# Reshaping a nanobody against an HNH nuclease domain, one trial at a time

The target is an HNH nuclease domain-containing protein from a Gammaproteobacteria bacterium; HNH domains are best known for cutting DNA. The binder is a nanobody, a single antibody domain that reaches its target mainly through three loops, CDR1, CDR2 and CDR3. Residues are numbered straight along each chain shown here, not by an antibody scheme.

Target sequence: MMTPRQQRLHAMTQQTHDSNCWIWQGQVSNSGYGRVMETQPDRSTKMVSAQTASYHAFVGAVPDGHLVRQRCGQRLCINPDHLELLAV

Starting nanobody: EVQLVESGGGLVQAGGSLRLSCAASGRTISDFSFGWFRQAPGKERTFVARIYAIGSFTYYADSVKGRFTISRDNAKNTVYLQMNSLKPEDTAIYYCAATERGYSSSSPSYWGQGTQVTVSS

The structures here are predictions, and binding was judged in silico by a model's interface score; nothing was measured.

In the starting model, CDR2 does most of the touching. The binder's R50 hydrogen-bonds to the target's N20 side chain and to the backbone of T16, H17 and S19. Y52 lies against Q15, N20 and W22 of the target, while Y59 covers Q15, T16 and H17 and hydrogen-bonds to the backbone of Q15. Two greasy residues, I54 and F57, share a patch that includes the target's F58: I54 also meets P80 and D81, and F57 also meets M2, H10 and W22. From the framework, F47 rests on H17. CDR3 adds R101, which forms a salt bridge with the target's D81, and S104, which sits against C72.

Each trial changes the best design so far, called the parent. A mutation is carried forward only if the variant scores better.

1. What happens when a negative charge enters CDR3 through S105D? In the parent, S105 has no steady contact with the target. The variant is a far poorer predicted binder than the parent, which stays in place. The model finds no placement for D105 that can be trusted, so its new contacts cannot be read. With no contact at S105 to lose, the contacts do not explain the result; the added charge is one possible cause.

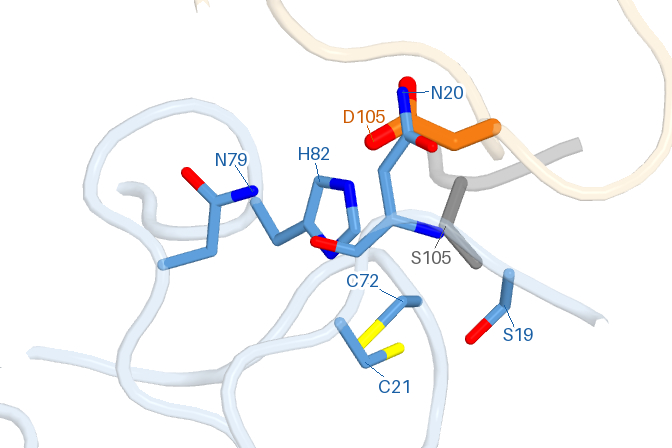
S105D laid onto the parent's pose, with the old side chain in gray, the new one in orange and target residues, including S19, N20, C72 and H82, in blue. Each close-up shows one of several predicted models, with close polar atoms joined by dashes; the discussion ignores those that don't recur across predictions.

2. Does removing a side chain from CDR3 matter, as in S106G? The parent's S106 also has no steady contact with the target. The variant is a better predicted binder than the parent and replaces it. G106 comes only lightly near the target's D18 and S19, which is too little to account for the gain directly. Glycine is smaller and more flexible than serine, so the loop may settle more easily, though this is an inference.

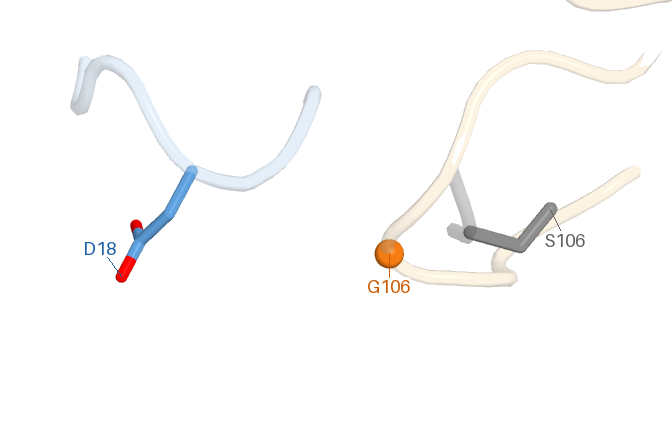
S106G in CDR3, with the target's D18.

3. Can one greasy side chain stand in for another in CDR2, as in I54M? I54 nestles among the target's W22, F58, P80 and D81. By the score, the variant is far inferior to the parent, which is kept. M54 has no reliable modelled position. Methionine is also hydrophobic but longer and more flexible, so the shape of the side chain probably matters here as well as its greasiness.

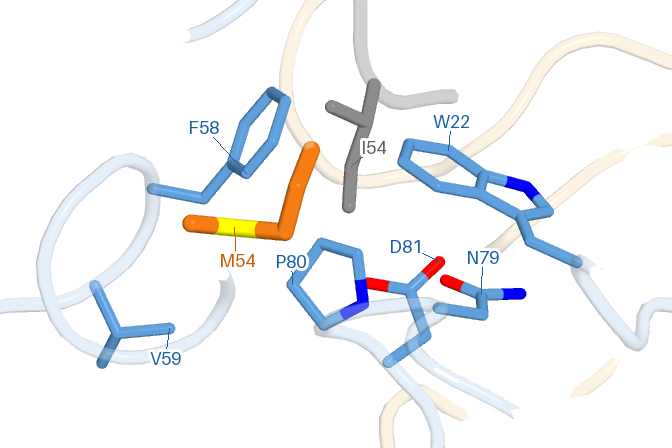
I54M in CDR2, with target residues including W22, F58, P80 and D81.

4. How does an acid fare in place of an aromatic ring, as in Y59E? Y59, near the end of CDR2, covers the target's Q15, T16 and H17, and its side chain hydrogen-bonds to the backbone of Q15. The variant strongly underperforms the parent in silico, and the parent is unchanged. The model is not sure where E59 goes. Glutamate lacks the ring and brings a negative charge, so it probably cannot replace tyrosine's broad contact.

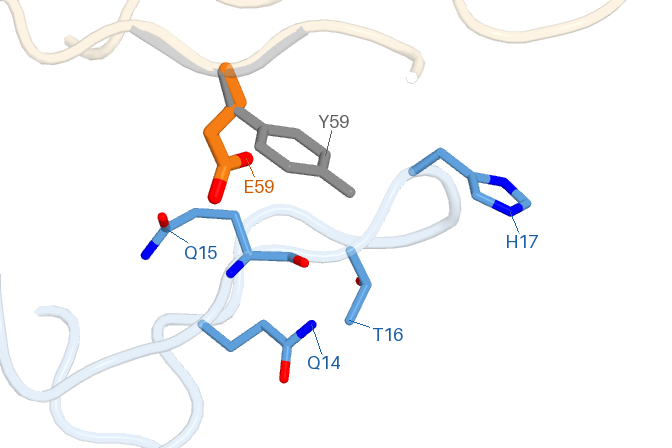
Y59E laid onto the parent's pose, with the target's Q14, Q15, T16 and H17.

5. What does a larger aromatic residue do in CDR3, as in Y103W? In the parent, Y103 only grazes the target's H82. The variant outperforms the parent in silico and takes its place. W103 now hydrogen-bonds to H82, but through its backbone, not its new ring. The bulkier side chain may shift the loop enough to allow that bond; the model does not show this directly.

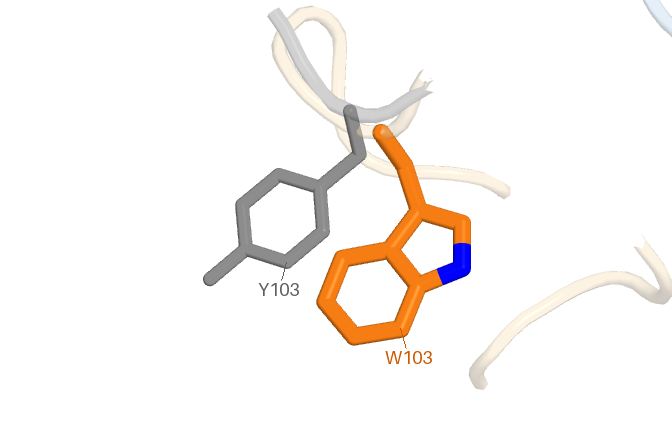
Y103W in CDR3, where no target residue is close enough to be drawn.

6. Is there room for a side chain at a CDR2 glycine, as in G55Q? G55 lies between I54 and F57 in the loop and lightly touches the target's M2. The variant is a far poorer predicted binder, and the parent remains. No dependable position emerges for Q55. Glycine has no side chain, so a likely reason is that glutamine brings bulk, and less backbone freedom, to a tight spot.

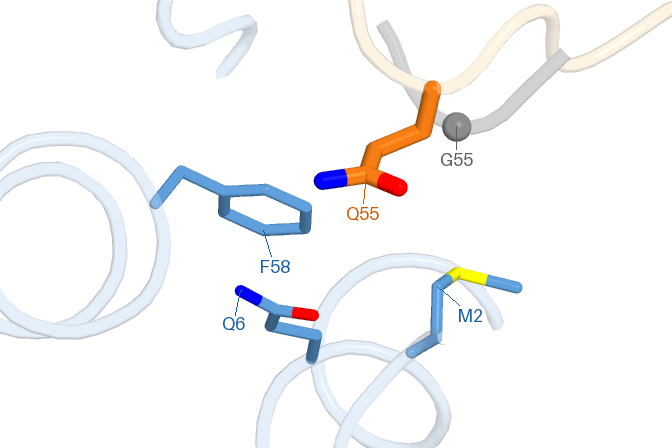
G55Q in CDR2, with the target's M2, Q6 and F58.

7. Does Y59E behave differently now that the parent carries G106 and W103? Y59 still rests on the target's Q15, T16 and H17 and still bonds to the backbone of Q15. The answer is no: the variant is again far inferior by the score, and the parent stands. E59 is once more without a pose to rely on. The changes in CDR3 do not make up for losing the tyrosine, which fits the earlier inference that an acid is a poor substitute for the ring.

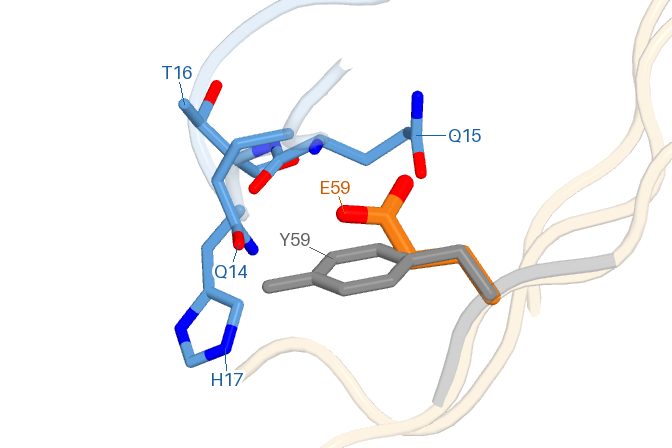
Y59E laid onto the newer parent's pose, with the target's Q14, Q15, T16 and H17.

8. Can CDR2 give up two tyrosines at once, through Y52Q + Y59L? Y52 sits against the target's Q15, N20 and W22, and in this parent its side chain also hydrogen-bonds to the backbone of N20. Y59 keeps its contacts with Q15, T16 and H17. The double variant underperforms the parent by a wide margin in silico, so the parent carries on. Neither new residue is placed with confidence. Both mutations remove an aromatic ring, a plausible cause, but this trial cannot divide the blame between them.

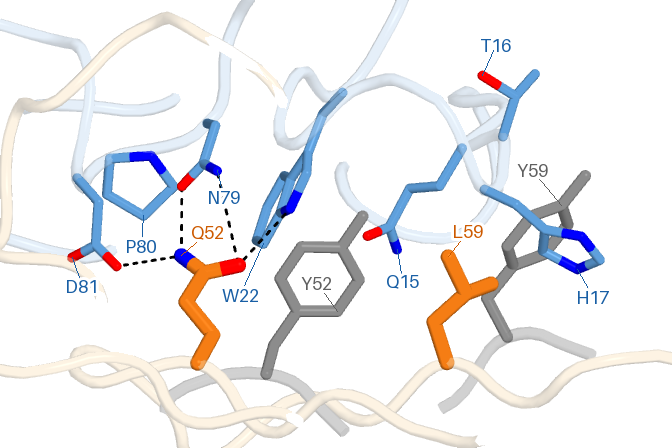
Y52Q and Y59L in CDR2, with target residues including Q15, T16, H17 and W22.

9. What if only the second of those changes is made, Y59L? The tyrosine being replaced covers the target's Q15, T16 and H17 and bonds to the backbone of Q15. Alone, this mutation gives a far poorer predicted binder, and the parent is retained. L59 has no trustworthy pose. Leucine is greasy but has neither a ring nor a hydroxyl group, so hydrophobicity alone is probably not enough here.

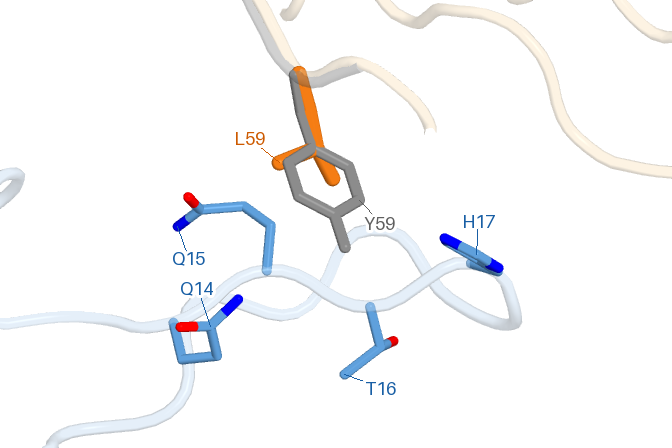
Y59L laid onto the parent's pose, with the target's Q14, Q15, T16 and H17.

10. How does CDR3 respond to W103L + S104Y? In the parent, W103 makes its backbone hydrogen bond to the target's H82, and S104 sits against C72 and H82. The pair is far inferior to the parent by the score and is dropped. L103 now only brushes H82, without the hydrogen bond, while Y104 still rests on C72 and H82. The lost bond may contribute, but the mutations came together, so neither can be singled out.

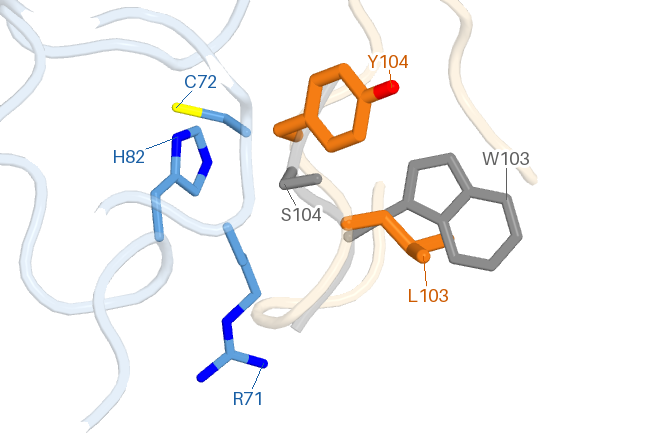
W103L and S104Y in CDR3, with the target's R71, C72 and H82.

11. Can an aromatic ring replace the arginine at the start of CDR2, as in R50F? R50 hydrogen-bonds to the backbone of the target's T16, H17 and S19 and to the side chain of N20, which it also lies against. The variant strongly underperforms in silico, and the parent keeps its place. The model offers no firm position for F50. Phenylalanine's side chain cannot hydrogen-bond, so the likely cost is that whole polar network.

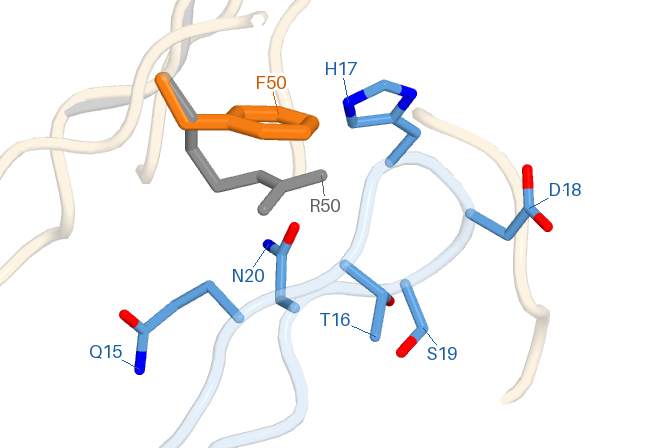
R50F laid onto the parent's pose, with target residues including T16, H17, S19 and N20.

12. Would smaller polar changes be tolerated, as in R50S + Y52F? R50 holds the hydrogen bonds just described, and Y52 pairs its ring contacts on Q15, N20 and W22 with a bond to the backbone of N20. The double variant is a far poorer predicted binder than the parent, which is unchanged. Neither S50 nor F52 can be located with confidence. Serine is much shorter than arginine, and phenylalanine lacks tyrosine's hydroxyl; either loss could matter, and the trial does not separate them.

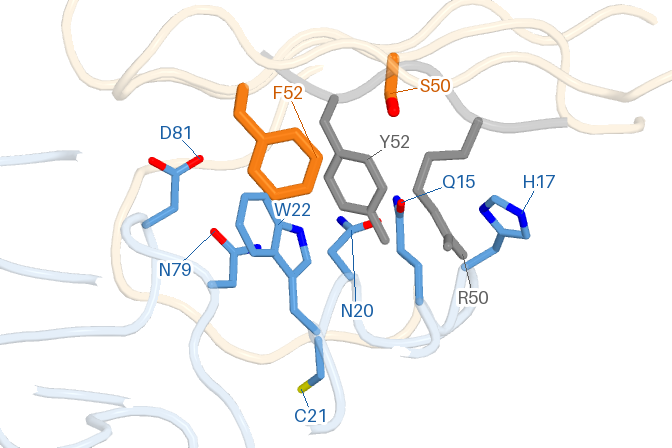
R50S and Y52F in CDR2, with target residues including Q15, H17, N20 and W22.

13. Does a long, charged side chain suit the middle of CDR2, as in Y52R? Y52 touches the target's Q15, N20 and W22 and hydrogen-bonds to the backbone of N20. By the score, the variant is far inferior, and the parent stays. R52's placement is too uncertain to interpret. Arginine can hydrogen-bond but has no aromatic ring, so the loss of the flat contact surface is a reasonable explanation.

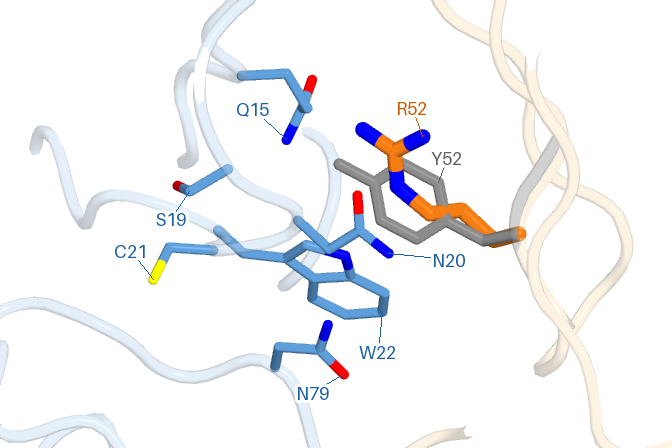
Y52R laid onto the parent's pose, with target residues including Q15, N20 and W22.

14. Is leucine, equal in size to isoleucine, close enough for I54L? I54 still fits among the target's W22, F58, P80 and D81. The variant underperforms the parent by a large margin in silico and is not carried forward. L54 gets no reliable pose. Isoleucine branches right beside the backbone, whereas leucine and methionine do not, so that shape may be what the pocket favors.

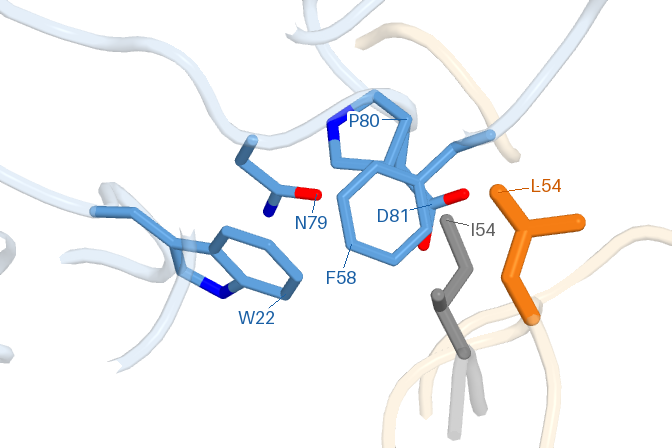
I54L in CDR2, with target residues including W22, F58, P80 and D81.

15. What becomes of the interface with Y59N + R101S? Y59 covers the target's Q15, T16 and H17 and bonds to the backbone of Q15; R101, in CDR3, forms the salt bridge with D81. The double variant is a far poorer predicted binder, leaving the parent as it was. Neither N59 nor S101 has a pose worth reading. The pair removes a ring and a positive charge, and either could hurt, but the effects cannot be told apart.

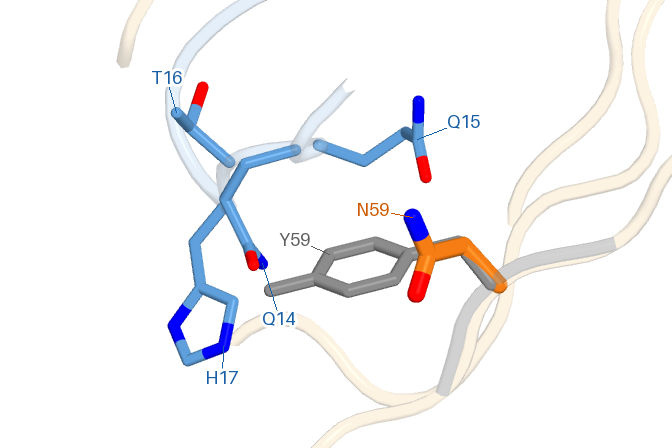
Y59N laid onto the parent's pose, with the target's Q14, Q15, T16 and H17.

16. What do S33T + G102F bring, one in CDR1 and the other in CDR3? S33 lightly touches the target's N20, and G102 comes just as lightly near R71 and D81. Together they make a better predicted binder than the parent, and the double variant becomes the new parent. T33 touches N20 no more than before, while F102 now lies firmly against R71 and D81. The added aromatic surface is the likelier source of the gain, but neither mutation was tried alone.

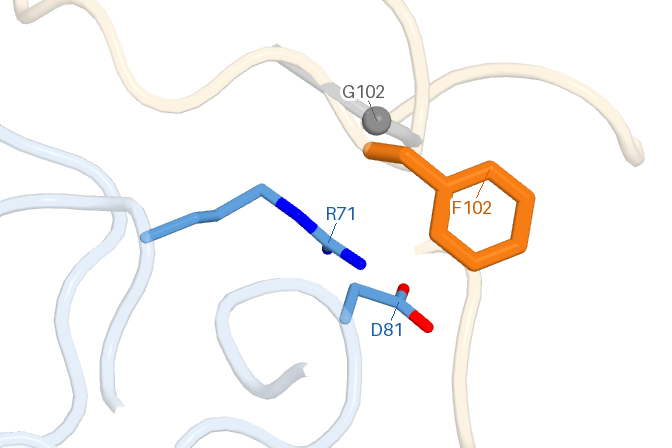
G102F in CDR3, with the target's R71 and D81.

17. Can the CDR2 residue A53 be made to reach the target's D81 through A53H? In the parent, A53 only skims that aspartate. The variant is far inferior by the score, and the parent holds. Yet H53 does gain a hydrogen bond to D81 and rests against it. Elsewhere, Y52 loses its bond to the backbone of N20, and I54 loses its contact with W22. The larger side chain may disturb its neighbors, costing more than it earns.

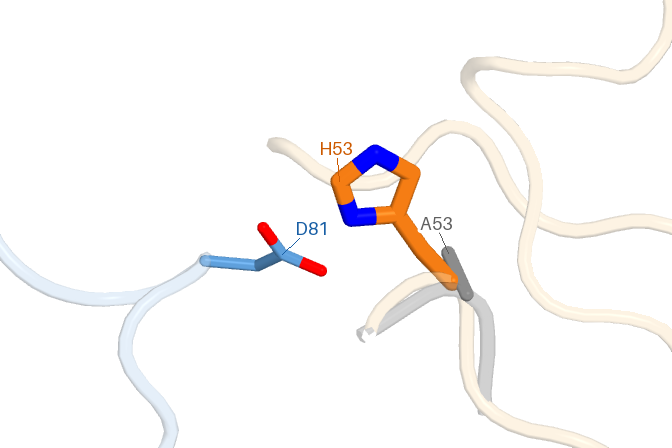
A53H in CDR2, with the target's D81.

18. Does a rigid residue suit CDR3, as in S104P? S104 now sits against the target's R71, C72 and H82. The variant strongly underperforms in silico, so the parent is kept. P104 cannot be placed with confidence. Proline restricts the backbone, so it may stop the loop from taking the shape that these contacts need.

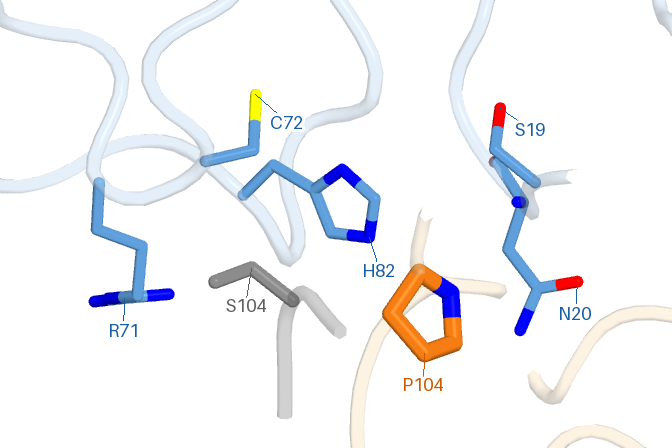
S104P laid onto the parent's pose, with target residues including R71, C72 and H82.

19. Is a polar, flexible side chain enough at position 52, as in Y52Q? Y52 rests on the target's Q15, N20 and W22 and bonds to the backbone of N20. The variant is a far poorer predicted binder, and the parent stands. Q52 has no dependable modelled position. Glutamine can hydrogen-bond but offers no ring, which again points to the aromatic surface as part of what is needed.

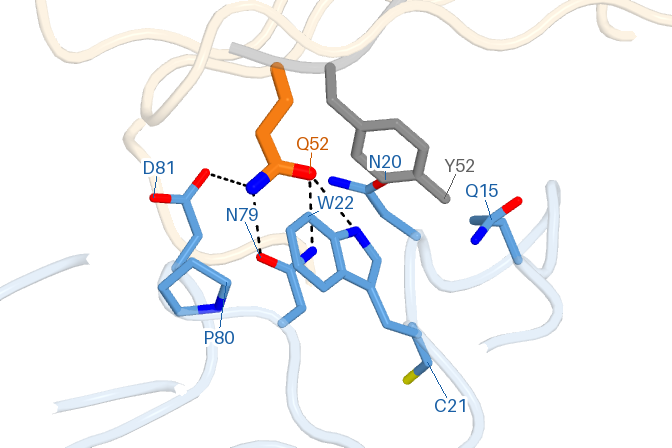
Y52Q in CDR2, with target residues including Q15, N20 and W22.

The best design is therefore the variant from trial 16, which carries S33T, G102F, Y103W and S106G. It is a far better predicted binder than the starting nanobody, though its modelled interface is only moderately confident.

Final nanobody: EVQLVESGGGLVQAGGSLRLSCAASGRTISDFTFGWFRQAPGKERTFVARIYAIGSFTYYADSVKGRFTISRDNAKNTVYLQMNSLKPEDTAIYYCAATERFWSSGSPSYWGQGTQVTVSS

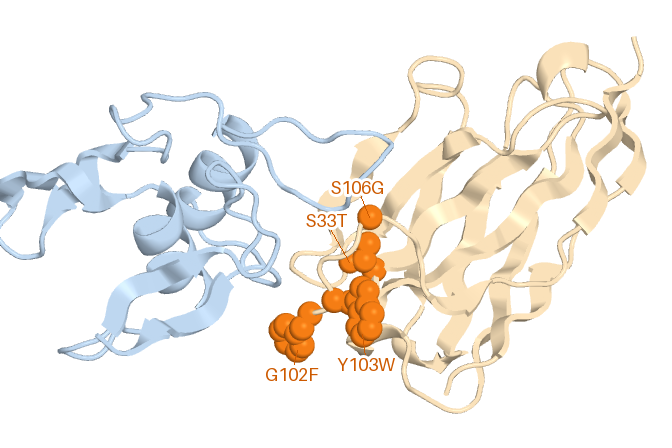
The final complex, with the target in pale blue, the binder in pale orange and the side chains that differ from the start as orange spheres.

What does this target want from a binder? The predictions favor leaving the CDR2 contact surface alone and improving CDR3 around it. At position 59, tyrosine looks hard to replace: an acid and a leucine each fail alone, and asparagine fails alongside a second change. Position 52 also favors tyrosine. Arginine and glutamine are both poor there, and phenylalanine fares badly too, though only in company with R50S. Position 50 calls for a long side chain able to hydrogen-bond to the T16 to N20 stretch of the target; phenylalanine fails there, and serine fails in the same double variant.

Position 54 favors isoleucine itself, since even leucine and methionine score far worse. Next to it, positions 53 and 55 seem to want small residues, judging by one larger replacement at each. F47 and F57 were never varied, so their contacts suggest a role that remains untested.

In CDR3, the predictions favor aromatic residues at 102 and 103, with the caveat that G102F arrived together with S33T. They also favor glycine at 106. It seems wise to avoid aspartate at 105 and proline at 104, and to keep R101 facing the target's D81, though its only replacement came with a change at 59. The broader lesson is that a new contact is not a gain in itself: A53H wins a hydrogen bond and is still predicted to bind far less well, as contacts nearby are lost.